How does an antibody grip a surface crowded with carboxylates and interrupted by aromatic rings? That is the problem posed by this site on an archaeal MazG nucleotide pyrophosphohydrolase, where helices and loops present charge, nonpolar surface and exposed backbone side by side.

Target: MNDQQAAVADFVETYDLETPPEFRLLDLVSEVGELAKDANTSTEYGTEPEELALASDEIGDVLFATLALADSLDIDAEAALEEALEKYERRMDADETPGSAE

Starting antibody Fv: VH: EVQLQQSGAELVKPGASVKLSCTASGFTVTKHAMHWVKQRPEQGLEWIGRISLRRGSIKYDPKFQGKATITADTSSNAAYLQLSSLTSEDTAVYFCARRSYGLAYWGQGTLVTVSS VL: DIVLTQSPASLAVSLGQRATISCRASESLIVFKEITLHWYQQKPGQPPKLLIYRVSNLQSGIPTRFSGSGSRTDFTLTINPVEADDVATYYCQQAGSPVVAFGGGTKLEIK

Co-folded model of the target and the binder:
Amino acid sequence: MNDQQAAVADFVETYDLETPPEFRLLDLVSEVGELAKDANTSTEYGTEPEELALASDEIGDVLFATLALADSLDIDAEAALEEALEKYERRMDADETPGSAE
Amino acid sequence: EVQLQQSGAELVKPGASVKLSCTASGFTVTKHAMHWVKQRPEQGLEWIGRISLRRGSIKYDPKFQGKATITADTSSNAAYLQLSSLTSEDTAVYFCARRSYGLAYWGQGTLVTVSS
Amino acid sequence: DIVLTQSPASLAVSLGQRATISCRASESLIVFKEITLHWYQQKPGQPPKLLIYRVSNLQSGIPTRFSGSGSRTDFTLTINPVEADDVATYYCQQAGSPVVAFGGGTKLEIK
């Protein structure tokens, strides 16, 4: 478990914020939705794409929700990310080699 | 079912130390924080602190720093409260508790009486 | 540190009537998206018993005549109707700071 996940878990325990995983998932969906809303508002619903503005605390809220969900499921988020990156690299290697090898 | 069984009453002299135990069943102390609460005769509830083996952390109310030491042991599935340098102010019932939402599970309490 | 002040210290209520117990926090108890204010009942010689968690959620097995409400710093436990089994001391408790605290308690009696 990484230092960031441990910090989130400690915060949850300290303030009695333990929550079942299904509600942690809903929290994550809500945080992503708020991020999407701010993206739409700051870009005037796509008409000013260069004006995209997202606050770092909004990214932090999504990260918090993700790590809290992982912790509630006893998932090591760092290991899960590493597995995902290894998967993406295998897919990229397959995409780069199919035509060259065959 | 979740149960917390506490050790028996203690009669101790001023200046001594005492160690109280709280044995858990229906869950493991590695999965849930264990809390300790003090109640003096005819008085309210005072939170002493908690131990979380899952997080490797121990927190105390500052007024119990140096008075109370909370430990836990996975092999006995128990939490412990040690009280040092006992005075008459330490005469109280001591409860252990486990959180779910709020402190949902409580031990029966252990009376500690400090008298000369 | 967050101080909880309960009022009244004692309360006498007729059977069948409504009892209202107040708990006020010295600071807001909002942490993240929750308010971690809980209510407990304690009868003599027994450990406390959780009644209400996070302001208004009824603990499993607790009768619906117990209810909680409030926001930020001001919280209320309501018992309606009061029954003889409700003679006890009631405590609020907060986890809105790293140091947990209980209120001073409110004794409920039947008059």

All structures and shifts in binding here come from computation, not experiment. H: and L: mark the binder's heavy and light chains, each numbered sequentially, and residues without a prefix belong to the target. Each trial is compared with the parent, the best design so far.

Trial 1. Does L:A95->L compromise recognition of the target?

Prediction: Yes, recognition suffers. In CDR-L3, the alanine only grazes T14, Y15 and D16. The leucine variant has no reliably modelled pose, but a branched hydrocarbon may be a poor match for the polar groups there. The parent stays.

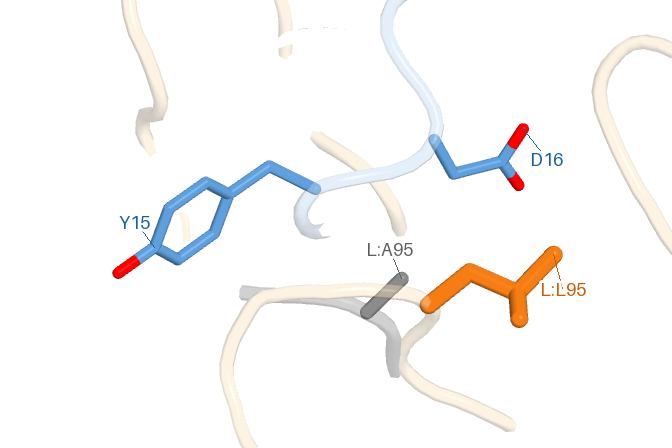
L:A95->L is overlaid on the parent's pose near Y15 and D16, with the old side chain gray, the new one orange and target residues blue. In every panel, a dashed line is a polar contact in that particular model; the text goes by what most predictions agree on, which may be fewer bonds.

Trial 2. Does the H:S52->L variant retain less affinity than the parent?

Prediction: No, it retains about the same. This CDR-H2 serine hydrogen-bonds to E13, whereas leucine just brushes A9, D10 and E13. A new salt bridge from H:R99 to E13 may offset the loss. Serine stays.

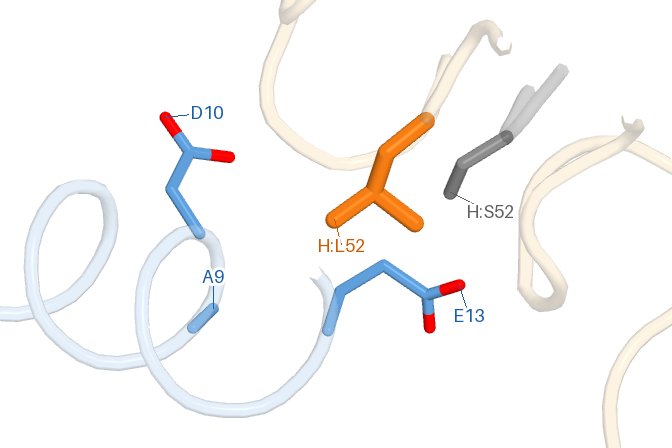
H:S52->L is shown with A9, D10 and E13.

Trial 3. True or false: the variant with H:S57->K, L:A95->K and L:S97->R binds about as well as the parent?

Prediction: False; it binds worse. H:S57 in CDR-H2 lightly touches D10, and both CDR-L3 residues skim T14 and Y15. The variant cannot be placed with confidence, and no single change can be blamed. Adding positive charge near an acidic surface is apparently not enough, and none of the changes is kept.

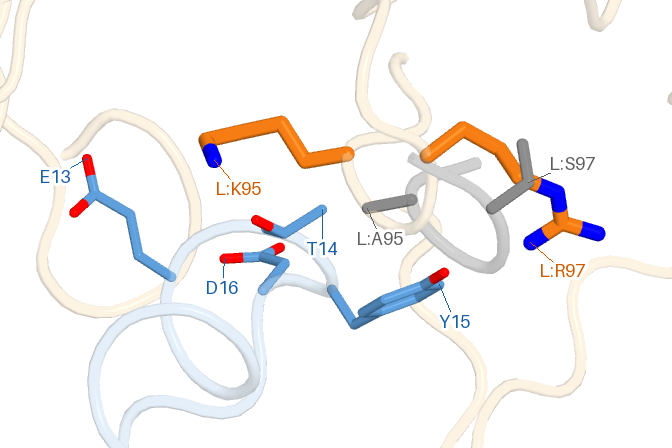
L:A95->K and L:S97->R are shown with E13, T14, Y15 and D16.

Trial 4. In which direction does H:R99->Q shift affinity?

Prediction: Upward. This CDR-H3 arginine hydrogen-bonds to the E13 backbone, lies against D16 and forms a salt bridge with it. Glutamine gives up the bridge, keeps the other contacts and adds a hydrogen bond to E18, while H:R50 loses its bond to T14. A shorter, neutral amide may fit this spot more comfortably. The variant becomes the parent.

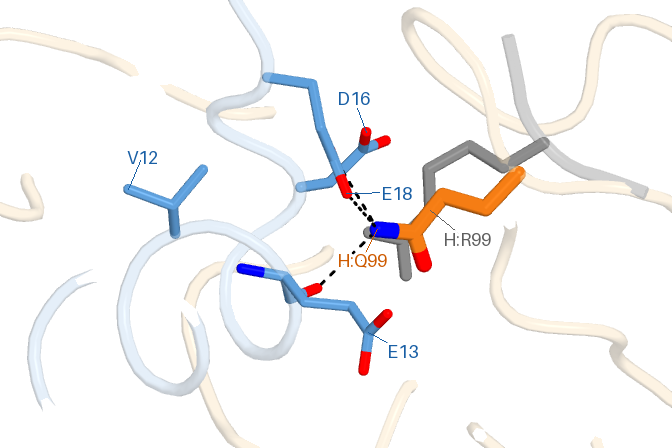
H:R99->Q is shown with V12, E13, D16 and E18.

Trial 5. In your opinion, do H:Y101->F, L:R54->S and L:P98->I together push affinity up or down?

Prediction: Down, steeply. In the parent, H:Y101 in CDR-H3 rests on T19 and P20, and L:P98 in CDR-L3 on T14 and Y15. L:R54 in CDR-L2 lies along L17 and hydrogen-bonds to the backbone of D16 and E18. Serine probably cannot reach that far, but with simultaneous changes and no dependable pose, the cause remains open. All are discarded.

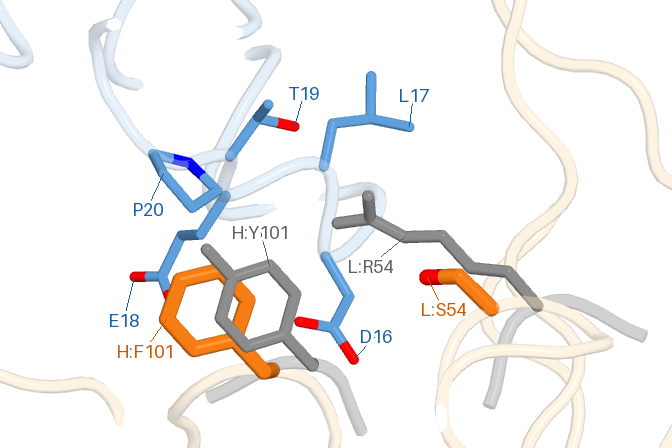
H:Y101->F and L:R54->S are shown with the target loop from D16 to P20.

Trial 6. Does L:S97->A leave binding better or worse than in the parent?

Prediction: Neither; binding looks about equal. Both residues make only glancing contact with T14 and Y15, so the hydroxyl seems to contribute little. The parent is unchanged.

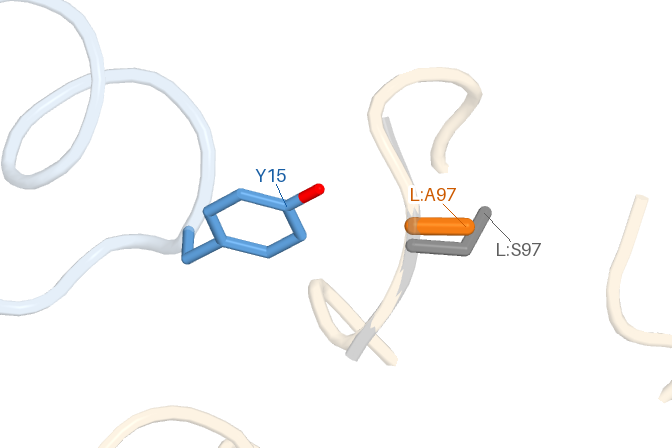
L:S97->A is shown beside Y15.

Trial 7. Does L:T36->K compromise recognition?

Prediction: Yes, severely. This CDR-L1 threonine sits against L17, and the lysine variant yields no trustworthy pose. A long, charged side chain may not fit where a compact one meets the target loop. Threonine stays.

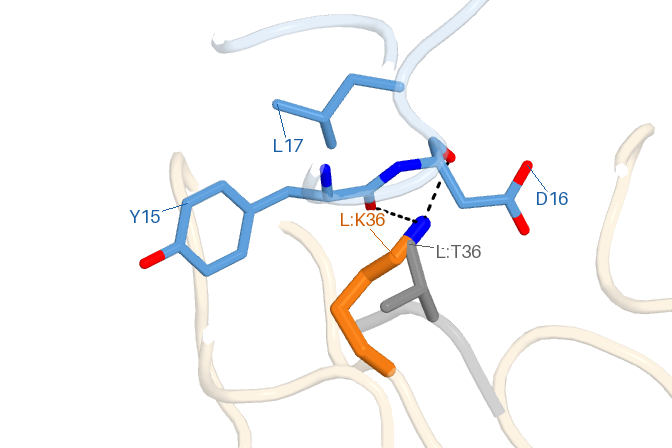
L:T36->K is shown with Y15, D16 and L17.

Trial 8. Does the H:Y101->S variant retain less affinity than the parent?

Prediction: No, about as much. The ring's packing against T19 and P20 gives way to hydrogen bonds, from the serine's backbone to D16 and from the serine to the E18 backbone. Meanwhile L:R54 loses its hold on the D16 backbone and L17. Gains and losses appear to cancel, and tyrosine stays.

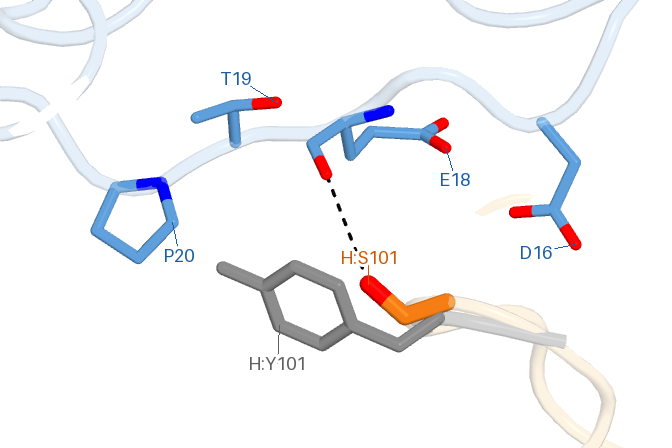
H:Y101->S is shown with D16, E18, T19 and P20.

Trial 9. True or false: the H:G102->I variant and the parent bind about equally?

Prediction: False; the variant binds far worse. This CDR-H3 glycine hydrogen-bonds to D16 through its backbone. Isoleucine leaves the pose uncertain; its bulk may block that close approach or distort the loop. Glycine stays.

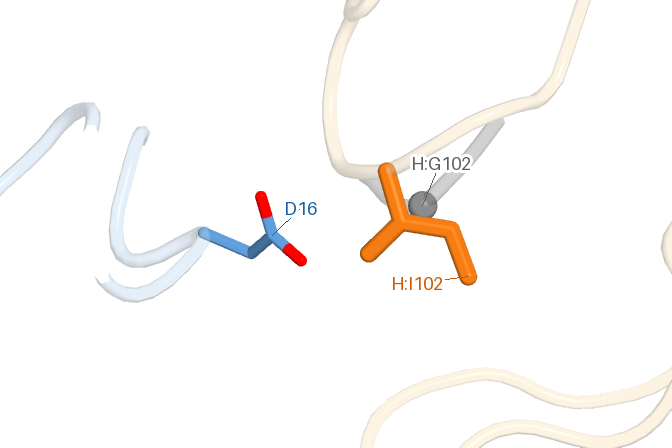
H:G102->I is shown beside D16.

Trial 10. In which direction does L:A95->Q shift affinity?

Prediction: Upward. Where alanine hardly reaches the target, glutamine lies against Y15 and D16 and hydrogen-bonds to the T14 backbone. L:T36 gains a bond to the Y15 backbone, although H:Q99 loses its bond to E18. Given the leucine result, the polar amide probably matters more than added size. This variant is the new parent.

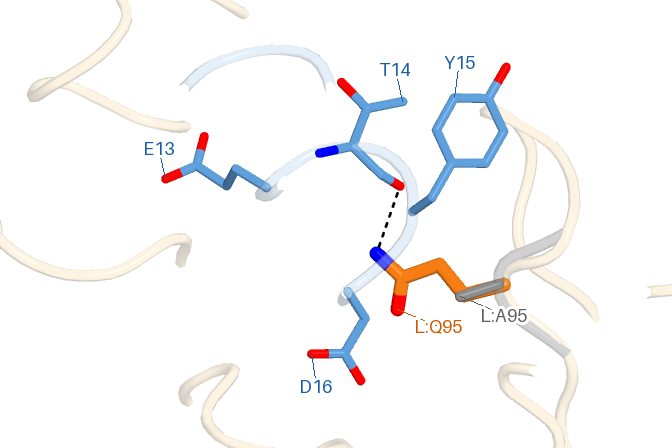
L:A95->Q is shown with E13, T14, Y15 and D16.

Trial 11. Would you say L:G96->W pushes affinity up or down?

Prediction: Down. Tryptophan, like glycine, only grazes Y15, so the large ring adds no real packing. The contacts do not explain the drop, though CDR-L3 may need glycine's flexibility. The change is dropped.

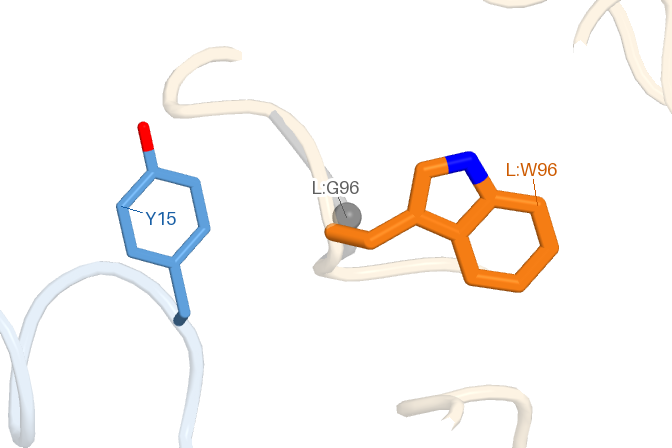
L:G96->W is shown beside Y15.

Trial 12. Does H:R55->L leave binding better or worse than in the parent?

Prediction: Better. In the starting design this CDR-H2 arginine pairs with D71, but in the parent it only leans on A9 and D10. Leucine keeps that packing and extends it to E13, while L:Q95 gains a hydrogen bond to the E13 backbone. A hydrocarbon plausibly covers this helix face better than an unpaired charge. Leucine is carried forward.

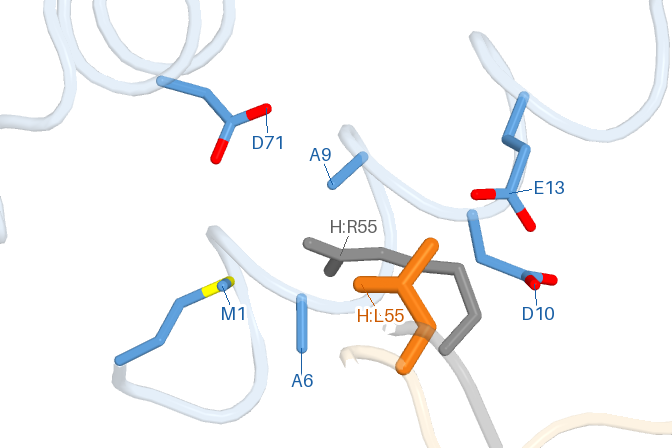
H:R55->L is shown with M1, A6, A9, D10, E13 and D71.

Trial 13. Does H:G102->R compromise recognition?

Prediction: Yes, badly. Despite its complementary charge, arginine scarcely touches D16, and the backbone hydrogen bond is gone. New contacts from H:Q99 to E18 and H:Y101 to P20 do not compensate. Together with the isoleucine result, this suggests that the position has no room for bulk. The parent stays.

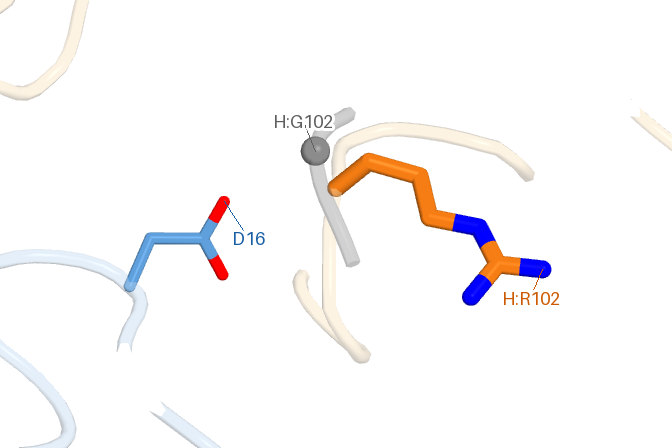
H:G102->R is shown beside D16.

Trial 14. Does the variant with H:A33->V, H:S57->I and L:F32->L retain less affinity than the parent?

Prediction: No, it holds more. In CDR-H1, valine rests on E13 as alanine does. Isoleucine settles against D10, which serine only skims. In CDR-L1, leucine keeps the contact with F64 and also reaches F11. Elsewhere, H:R54 gains a salt bridge to E13 and L:K33 loses one to E31. Closer nonpolar packing may explain the gain, though no single change can claim it. All three enter the parent.

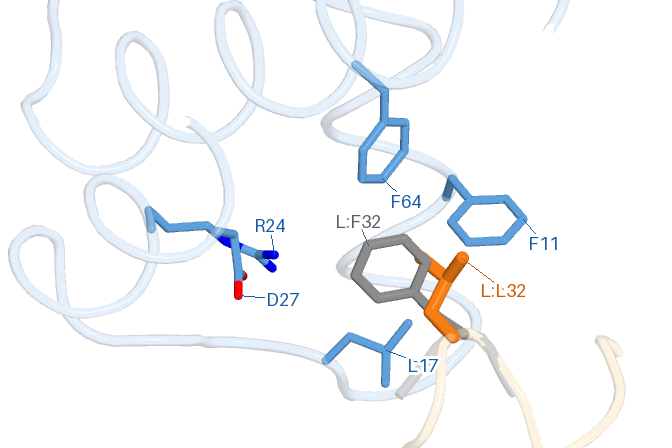
L:F32->L is shown with F11, L17, R24, D27 and F64.

Trial 15. True or false: the L:Q95->A variant and the parent bind about equally?

Prediction: True, about equally. Alanine gives up the hydrogen bonds to the E13 and T14 backbone and makes only faint contact with T14, Y15 and D16. The contacts do not explain this tolerance; perhaps the intervening changes make glutamine less important. Glutamine stays.

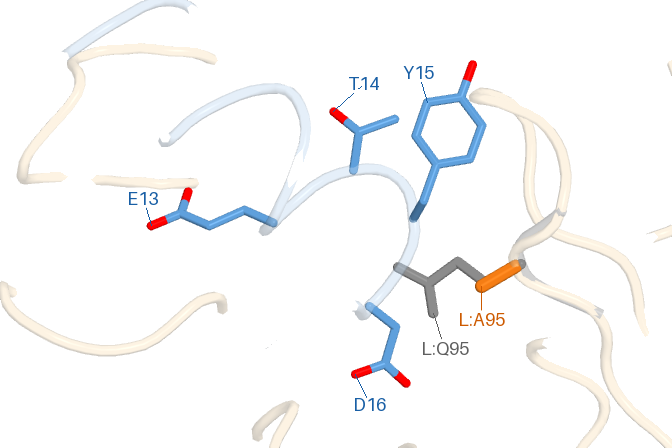
L:Q95->A is shown with E13, T14, Y15 and D16.

The best design is the one from trial 14, carrying H:A33->V, H:R55->L, H:S57->I, H:R99->Q, L:F32->L and L:A95->Q. It is predicted to bind far better than the starting design, with moderate confidence in the modelled interface.

Final design: VH: EVQLQQSGAELVKPGASVKLSCTASGFTVTKHVMHWVKQRPEQGLEWIGRISLRLGIIKYDPKFQGKATITADTSSNAAYLQLSSLTSEDTAVYFCARQSYGLAYWGQGTLVTVSS VL: DIVLTQSPASLAVSLGQRATISCRASESLIVLKEITLHWYQQKPGQPPKLLIYRVSNLQSGIPTRFSGSGSRTDFTLTINPVEADDVATYYCQQQGSPVVAFGGGTKLEIK

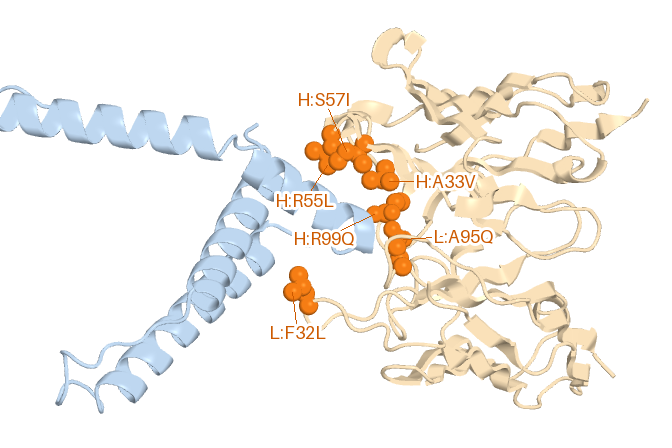
The final complex is shown with the target pale blue, the binder pale orange and side chains that differ from the start as orange spheres.

What does this target want from a binder? The predictions favor close hydrogen bonding along E13 to E18. D16 is central, met by the backbone of H:G102 and by L:H38. The target's backbone is engaged by a neutral amide at H:99, a compact threonine at L:36 and arginine at L:54. Glutamine also suits L:95, although alanine does about as well in the final setting.

Around that core, the predictions favor aliphatic side chains: H:L55 and H:I57 over the helix at A9 and D10, H:V33 against E13, and L:V31 and L:L32 on the aromatic patch of F11, Y15 and F64. Of these, only H:L55 is tested alone. The modelled salt bridges run from H:K31 to D74, H:R54 to E13 and D71, and H:K59 to D10.

The predictions argue against bulk at H:102, tryptophan at L:96, leucine at L:95 and lysine at L:36. Acidic as the site is, they favor shape and well-placed hydrogen bonds over extra positive charge.